The site addressed here on dihydroneopterin aldolase, from an archaeon of the Methanomada group, poses a problem of mixed chemistry. Its helices, short strand and loops set nonpolar side chains among charged and hydrogen-bonding groups, and a binder must compensate for the water it strips from any polar atom. The binder is a 63-residue miniprotein with four strands.

Target sequence: MGSLDEYFKCLSDRERAIFEGAISMGALFHQFTGTPVNQNTLESLKTAIEDSIRLQPSIEDVKVGINLDDAENEFGYVSLEGKMLDVKITSKFKNVKAIIRMKYIDRLKYPLIYVENIKEE

Starting binder: GYLKIKVSAKYDPKKGTLVETWTFYDEDPYNDGEYIVINFYYKRKGDKLELKDITVERKRRKN

This is the structural model for those sequences.
């Protein structure tokens, strides 16, 4: 067996690209919310998230933005929350790329995870 | 996809330092052995911990 593909036989290449991007975004949110961060550690945390999530199957690129807005407490850090995150994951499965986003939407007052674009090359 | 994470921590009472380590890896037998190590460095200040640094290292298993 060369891969886990046998478990995904019911999916088209398009569906597989979307799934891998979406579940990786969910993993990012689940694993990293609550992580301590401050202005001095911000760039290191961005890199840690990007590198860790890039290990996921079919993930081509991960770009993480973090907005702290002077949010520090008496301990010199805050807990990372979804509202602070602006994330773009590019998945690729065979010739299909999917762009998955997580972004706080002011009108909705919560971070939305959604499929921004799908391209077949 | 799925993420496998190992978490450990090491406290040095003489220096008042705590290092929390997260190791991210894929147990897929066809993976090339790459893994990510994240270290969170804290310094004790009285009854509290101050976050001093976060490091990230990309590593590869040798075999």
């Amino acid at each position: 067996m060369g891969s886990l593909d046998e478990y995904f036989k019911c999916l088209s290449d398009r569906e597989r690209a979307i799934f891998e991007g979406a579940i990786s975004m969910g993993a990012l949110f689940h694993q990293f919310t609550g992580t301590p961060v401050n202005q001095n550690t911000l760039e290191s945390l961005k890199t840690a998230i990007e590198d860790s999530i890039r290990l996921q199957p079919s993930i081509e690129d991960v770009k993480v933005g973090i907005n702290l807005d002077d949010a520090e407490n008496e301990f010199g850090y805050v807990s990372l929350e979804g509202k602070m995150l602006d994330v773009k994951i590019t998945s690729k499965f065979k010739n299909v790329k999917a762009i998955i986003r997580m972004k706080y939407i002011d009108r909705l007052k919560y971070p939305l995870i959604y499929v921004e674009n799908i391209k077949e090359e | 996809g799925y993420l496998k994470i190992k978490v450990s921590a090491k406290y040095d009472p003489k220096k008042g330092t705590l290092v929390e380590t997260w190791t991210f890896y894929d147990e897929d037998p066809y993976n090339d052995g790459e893994y990510i190590v994240i270290n969170f460095y804290y310094k004790r200040k009285g009854d509290k911990l101050e976050l001093k640094d976060i490091t990230v290292e990309r590593k590869r298993r040798k075999n």

All structures and binding effects described here are computed from a model's assessment of the interface, not measured. Each candidate is made from, and compared with, the parent sequence, meaning the best design up to that point. Changes always refer to binder residues.

## Candidate 1: Positions 24 and 28

Phe24→Glu + Asp28→Ile puts a charge on strand 2 and removes one from a loop. The starting binder cannot be placed reliably on the target, so neither old residue has known partners. The pair is predicted to impair binding. The candidate's placement is also uncertain, and contacts offer no explanation.

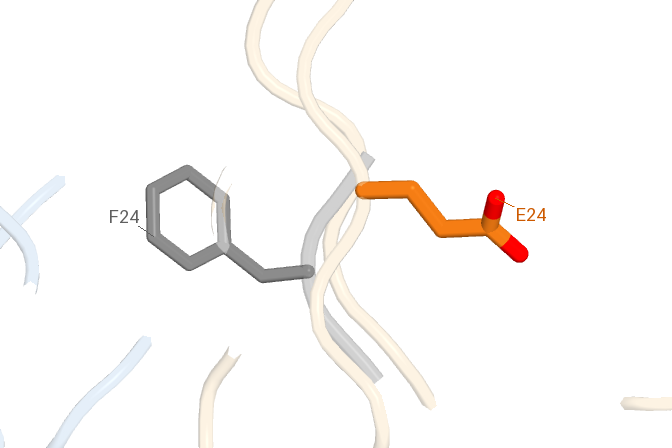
Phe24→Glu, with the old binder laid onto the new pose, the old side chain gray and the new one orange; target residues, blue in these close-ups, are too distant to appear. Dashes in these pictures mark polar contacts in a single prediction; only those that persist from model to model count as bonds in the text.

## Candidate 2: Positions 48 and 51

Lys48→Val + Leu51→Tyr alters two strand 4 residues whose contacts are undefined. The result is a predicted loss. No dependable pose emerges, and the effect of removing a charge cannot be separated from that of adding a ring.

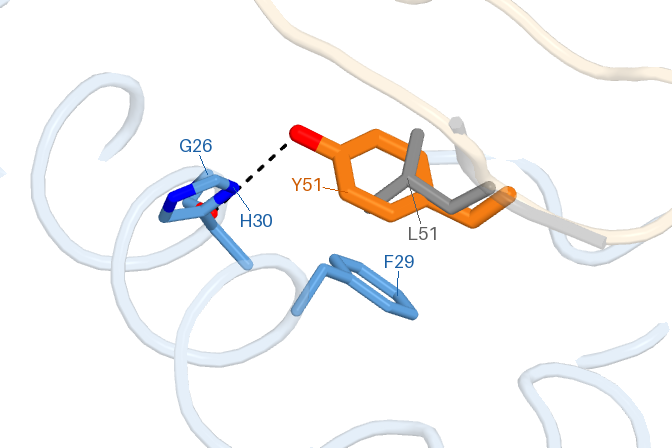
Leu51→Tyr with target Gly26, Phe29 and His30, the old binder laid onto the new pose.

## Candidate 3: Position 58

Arg58→Phe exchanges a flexible cation on strand 4, with no established partner, for an aromatic ring. Binding is predicted to suffer. With the complex still poorly defined, the cause remains open.

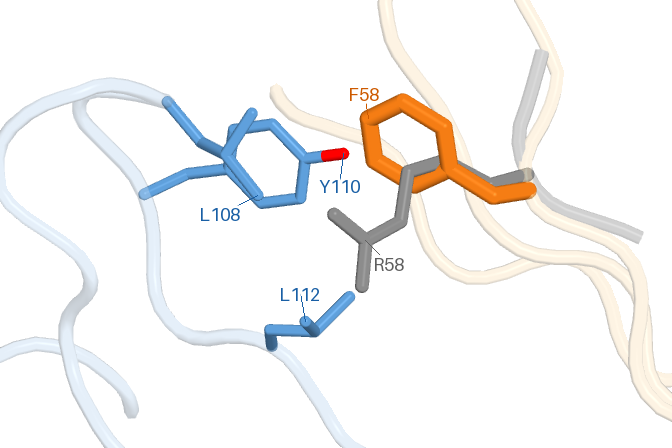
Arg58→Phe with target Leu108, Tyr110 and Leu112, the old binder laid onto the new pose.

## Candidate 4: Position 5

Ile5→Leu moves the branch point of a strand 1 side chain whose target contacts are unknown. This brings a predicted loss. Isoleucine generally suits strands better than leucine, which may matter, but there is no trustworthy pose to interpret.

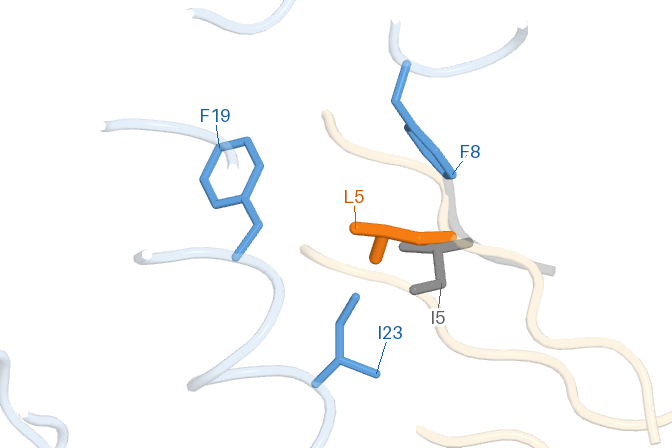
Ile5→Leu with target Phe8, Phe19 and Ile23, the old binder laid onto the new pose.

## Candidate 5: Position 30

Tyr30→Leu replaces a loop aromatic, again without assignable contacts, with an aliphatic side chain. Predicted binding is essentially unchanged. The binder's placement stays uncertain, and the starting design remains the parent sequence.

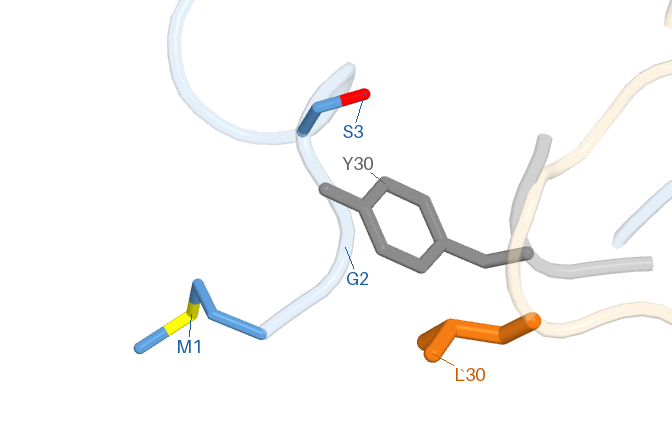
Tyr30→Leu with target Met1, Gly2 and Ser3.

## Candidate 6: Positions 34 and 48

Glu34→Arg + Lys48→Tyr reverses a charge on strand 3 and removes one on strand 4. Neither old residue has defined partners. The pair is predicted to improve binding, and both changes are carried forward.

The binder now takes a credible pose, with Arg34 lying against target Leu55 and Tyr48 making no lasting contact. Arginine's long hydrocarbon stem can cover a nonpolar surface, a plausible contribution, although neither change is tested alone.

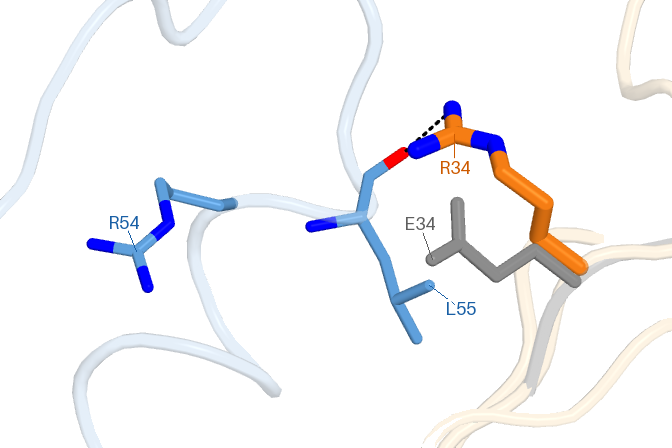
Glu34→Arg with target Arg54 and Leu55.

## Candidate 7: Positions 30 and 54

In Tyr30→Asp + Ile54→Val, the outgoing tyrosine touches target Gly2 and Ser3. The isoleucine rests against target Thr41, Ser44 and Leu45, with a backbone hydrogen bond to Ser44. Predicted binding stays about level, and the parent sequence is retained.

Asp30 has no persistent partner, while Val54 gives up only target Leu45. The lost contacts seem dispensable in this setting, unless the two changes offset each other.

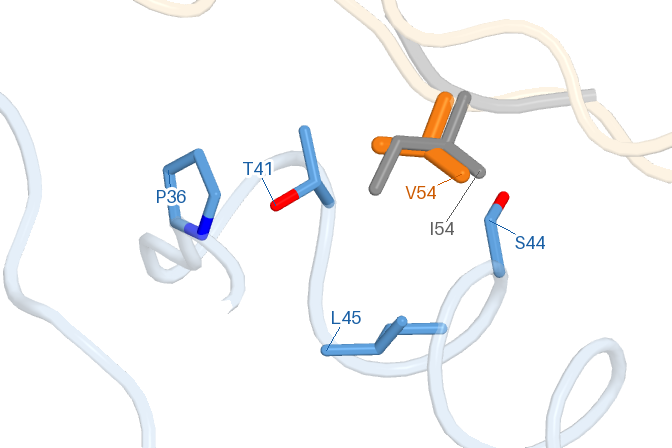
Ile54→Val with target Pro36, Thr41, Ser44 and Leu45.

## Candidate 8: Positions 28 and 53

Asp28→Ser + Asp53→Gln neutralizes two carboxylates. Asp28, in a loop, hydrogen-bonds to target Ser3, and Asp53, on strand 4, grazes target Thr41. A large predicted loss follows, and the binder no longer has a reliable pose. Disturbing the hydrogen bond or the charge balance could contribute, but such sparse contacts hardly account for the size of the effect.

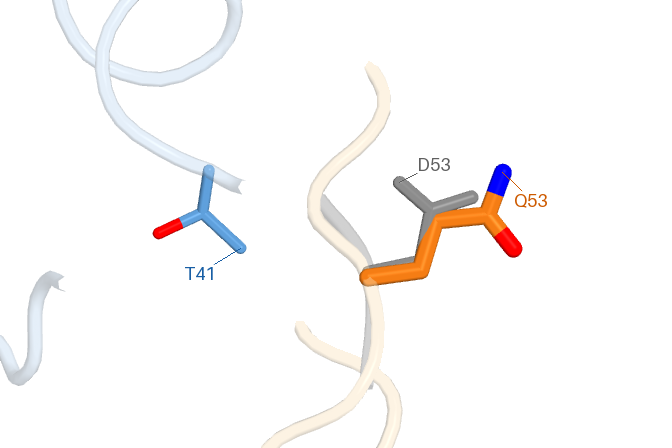
Asp53→Gln with target Thr41, the candidate laid onto the earlier pose.

## Candidate 9: Positions 3 and 22

Leu3→Gln + Trp22→Thr makes strands 1 and 2 more polar. Leu3 sits against target Leu55 and Gln56, and Trp22 against target Phe32. Together the changes are predicted to impair binding.

Gln3 hydrogen-bonds to target Gln31 and the backbone of target Ser52, while Thr22 has no stable contact. The new bonds largely replace bonds to water, so they probably cannot repay the nonpolar packing surrendered.

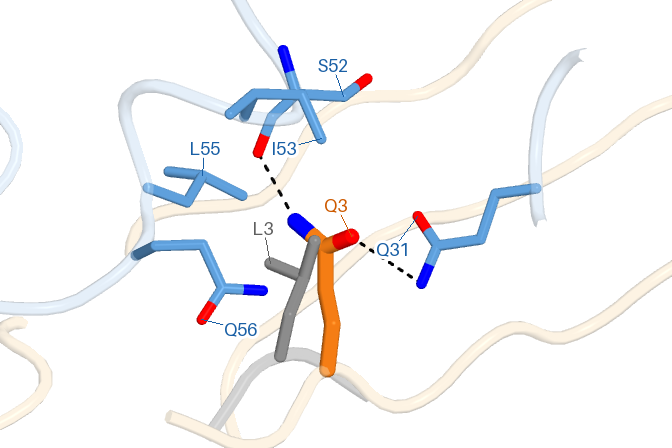
Leu3→Gln with target Gln31, Ser52, Ile53, Leu55 and Gln56.

## Candidate 10: Position 42

Tyr42→Pro replaces a strand 3 ring that only brushes target Pro36. The predicted loss is large, and the pose becomes uncertain. Proline lacks an amide hydrogen and restricts the backbone, so damage to the binder's sheet may add to the cost of losing the ring.

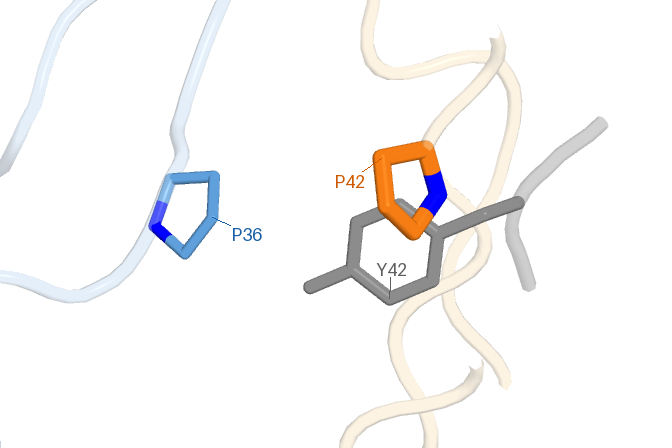
Tyr42→Pro with target Pro36.

## Candidate 11: Position 26

Asp26→Val removes a strand 2 carboxylate in glancing contact with target Leu55 and Pro57. It is predicted to improve binding greatly and joins the parent sequence.

Val26 settles against target Leu55. Elsewhere, binder Tyr2 gains contact with target Leu4 and hydrogen bonds to target Arg16 and Glu20, while binder Tyr30 leaves target Ser3. Valine probably helps by matching a nonpolar patch where a charge is costly to desolvate, and its β-branched shape also suits a strand.

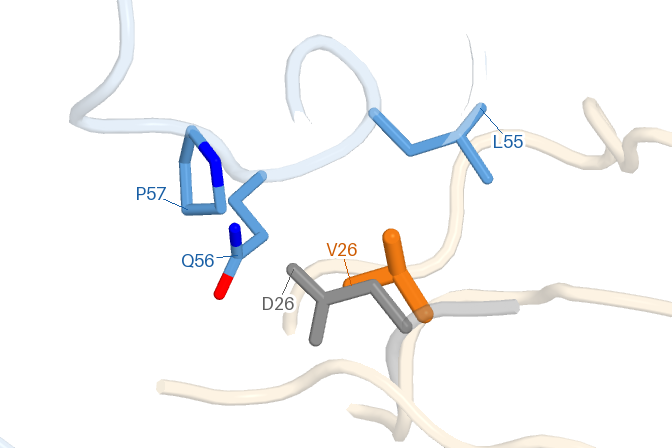
Asp26→Val with target Leu55, Gln56 and Pro57.

## Candidate 12: Position 42

Tyr42→Pro is now applied to the Val26 parent sequence, where the tyrosine lies more fully against target Pro36. The change is predicted to impair binding severely, leaving no dependable pose. Better packing around position 26 apparently cannot compensate for proline in this strand.

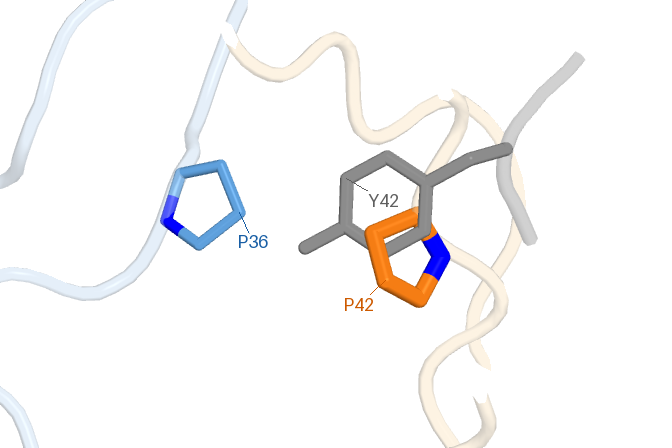
Tyr42→Pro with target Pro36, the candidate laid onto the earlier pose.

## Candidate 13: Positions 34 and 58

Arg34→Ile + Arg58→His replaces two arginines. The first covers target Leu55, and the second lies against target Asp51 and forms a salt bridge with it. The outcome is a large predicted loss, with no reliable placement. Neither substitute offers arginine's reach or dependable charge, which may be the cause, but their shares cannot be separated.

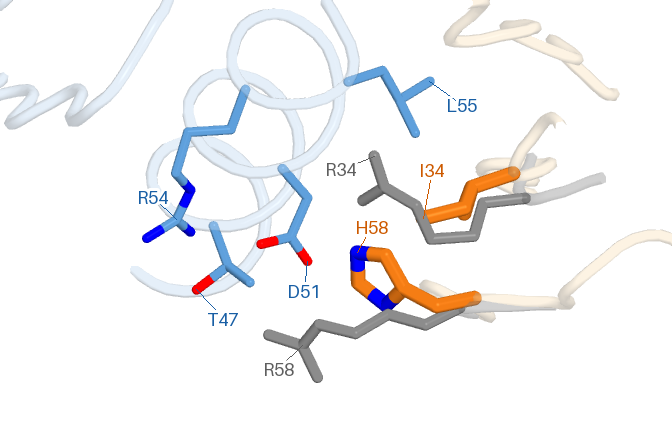
Arg34→Ile + Arg58→His with target Thr47, Asp51, Arg54 and Leu55, the candidate laid onto the earlier pose.

## Candidate 14: Position 36

Ile36→Val trims one carbon from a strand 3 residue touching target Asp51 and Leu55. This gives a predicted gain and is carried forward.

Val36 keeps both partners and adds target Ser52, suggesting that the smaller side chain lets the sheet fit this helix more closely. The gain comes even though binder Tyr2 loses its hydrogen bond to target Arg16, and binder Ile5 and Trp22 part from target Gln31.

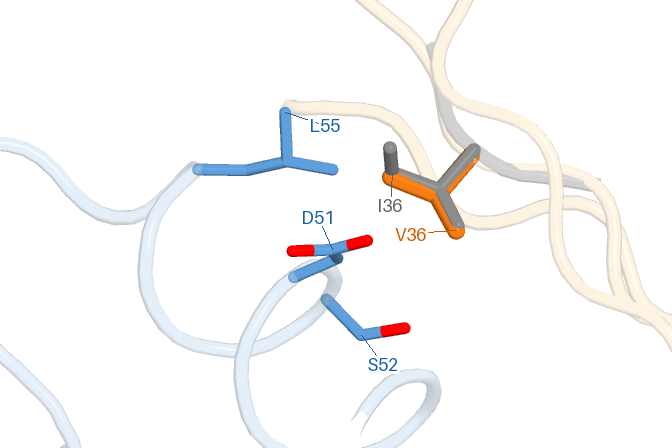
Ile36→Val with target Asp51, Ser52 and Leu55.

## Candidate 15: Position 42

Tyr42→Ile substitutes a branched aliphatic group for the ring resting on target Pro36. Predicted binding falls sharply.

Ile42 makes no sustained contact. Binder Arg34 also loses a hydrogen bond to the backbone of target Leu55, and binder Val36 separates from target Ser52. Because isoleucine suits strands, the likely deficit is the ring itself, whose flat face is a good partner for proline.

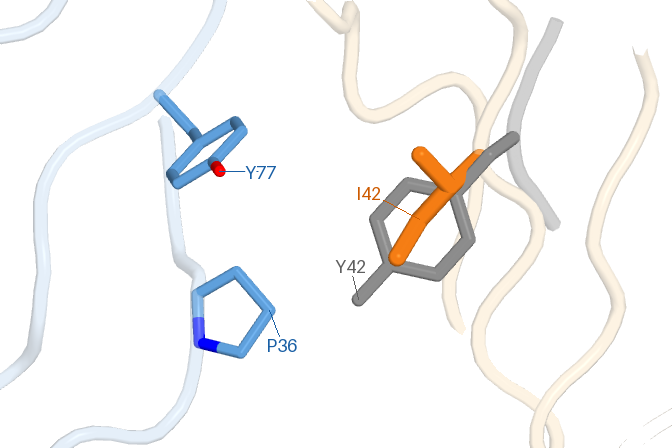
Tyr42→Ile with target Pro36 and Tyr77.

## Candidate 16: Position 29

Pro29→Asp places a carboxylate in a loop where proline meets target Ser3 and Leu4. The change is predicted to impair binding.

Asp29 finds no regular partner. Binder Tyr2 loses its hydrogen bond to target Glu20, and binder Arg34 loses both its packing and its hydrogen bond with target Leu55. Proline may supply both a nonpolar surface and the stiffness that positions nearby residues.

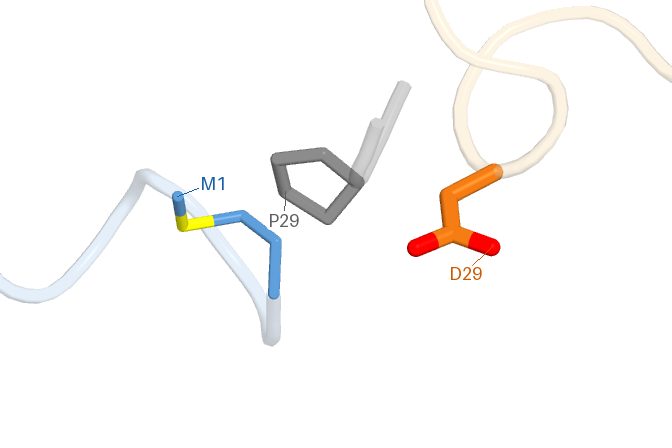
Pro29→Asp with target Met1, the old binder laid onto the new pose.

## Candidate 17: Positions 30 and 35

Tyr30→Arg + Tyr35→Leu removes two rings. Tyr30 now contacts target Met1, Leu4 and Pro57, whereas Tyr35, on strand 3, only skims target Leu55. The pair yields a predicted loss.

Arg30 just reaches target Pro57, and Leu35 has no lasting contact. Binder Pro29 leaves target Ser3 and Leu4, and binder Arg34 loses its bond to the target backbone. The loop may have become more dependent on Tyr30 than in earlier parent sequences, though the change at 35 could also be responsible.

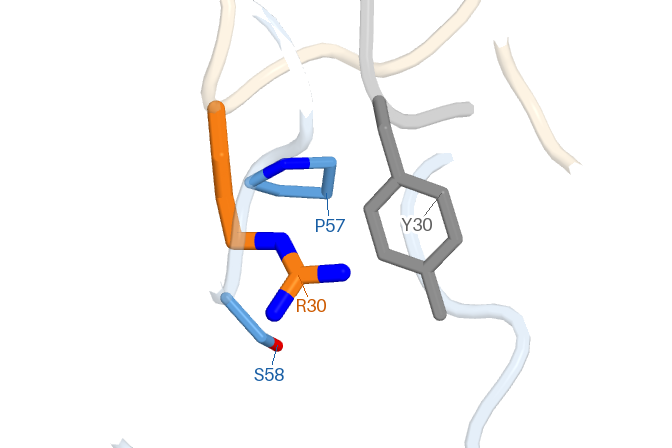
Tyr30→Arg with target Pro57 and Ser58, the old binder laid onto the new pose.

## Candidate 18: Positions 42 and 48

Tyr42→Trp + Tyr48→Lys enlarges the ring on target Pro36 and restores lysine where tyrosine has no consistent partner. Binding is predicted to improve, and both changes enter the parent sequence.

Trp42 spans target Pro36 and Tyr77, and Lys48 lies against target Phe75, although binder Ile54 loses target Leu45. The broader indole and the lysine's hydrocarbon stem plausibly cover more of this ring-rich patch, but neither can be credited alone.

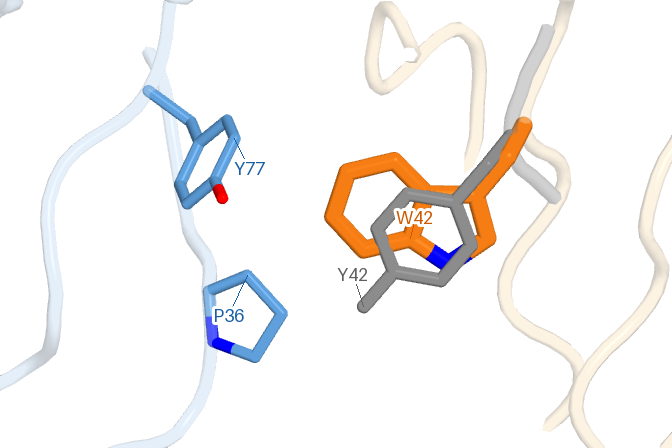
Tyr42→Trp with target Pro36 and Tyr77.

## Candidate 19: Position 51

Leu51→Glu introduces a charge on strand 4. The leucine nestles among target Pro36, Val37, Thr41 and Tyr77, and its backbone hydrogen-bonds to target Asn38. The result is a predicted loss.

Glu51 still touches target Pro36, Thr41 and Tyr77 and adds a hydrogen bond to Thr41, but the Val37 and Asn38 interactions disappear. Binder Leu3 and Ile54 pick up target Gln56 and Leu45, respectively. These additions probably fail to offset the lost interactions and the desolvation of a carboxylate.

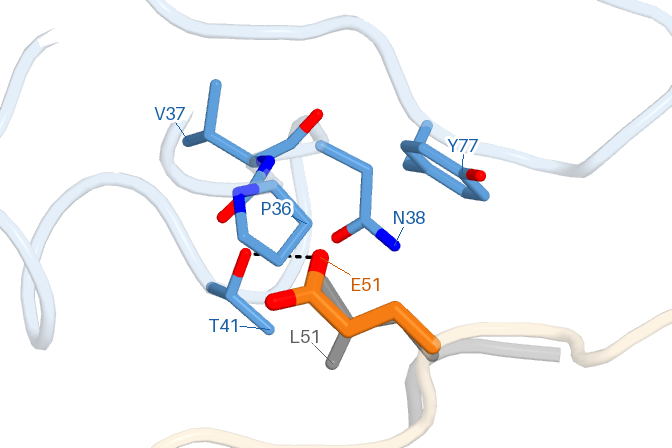
Leu51→Glu with target Pro36, Val37, Asn38, Thr41 and Tyr77.

## What the target wants from a binder

Candidate 18 is the best design overall, with a confidently modelled interface and a large predicted gain over the start. It carries Asp26→Val + Glu34→Arg + Ile36→Val + Tyr42→Trp, position 48 having returned to lysine.

Final binder: GYLKIKVSAKYDPKKGTLVETWTFYVEDPYNDGRYVVINFYWKRKGDKLELKDITVERKRRKN

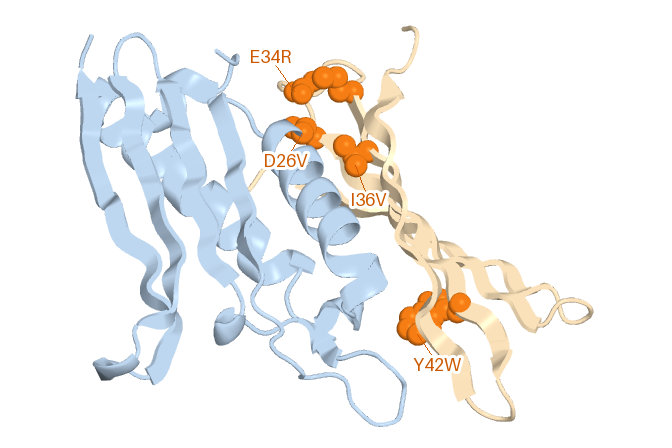
The whole final complex, with the target pale blue, the binder pale orange and the side chains that differ from the start as orange spheres.

The predictions favor a sheet that covers two largely nonpolar patches. Around target Leu55, they prefer compact valines at binder positions 26 and 36, accompanied by Leu3 and by Arg34, which combines packing with a hydrogen bond to the target backbone. Around target Pro36 and Tyr77, they prefer an aromatic ring at binder position 42 and leucine at 51.

Between the patches, binder Trp22, Phe24 and Ile38 cover target Phe32. Along strand 4, the backbone at positions 51, 52 and 54 hydrogen-bonds to target Asn38, Asn40 and Ser44, and binder Arg58 meets target Asp51. Binder Tyr2, Pro29 and Tyr30 gather around target Leu4. Several of these supporting roles rest on modelled contacts or paired changes alone.

The predictions disfavor carboxylates at binder positions 26, 29 and 51, and proline or isoleucine at 42. They also argue against replacing Arg58 or making positions 3 and 22 polar together. At this site, they favor closely fitted nonpolar contact over extra hydrogen bonds obtained at its expense.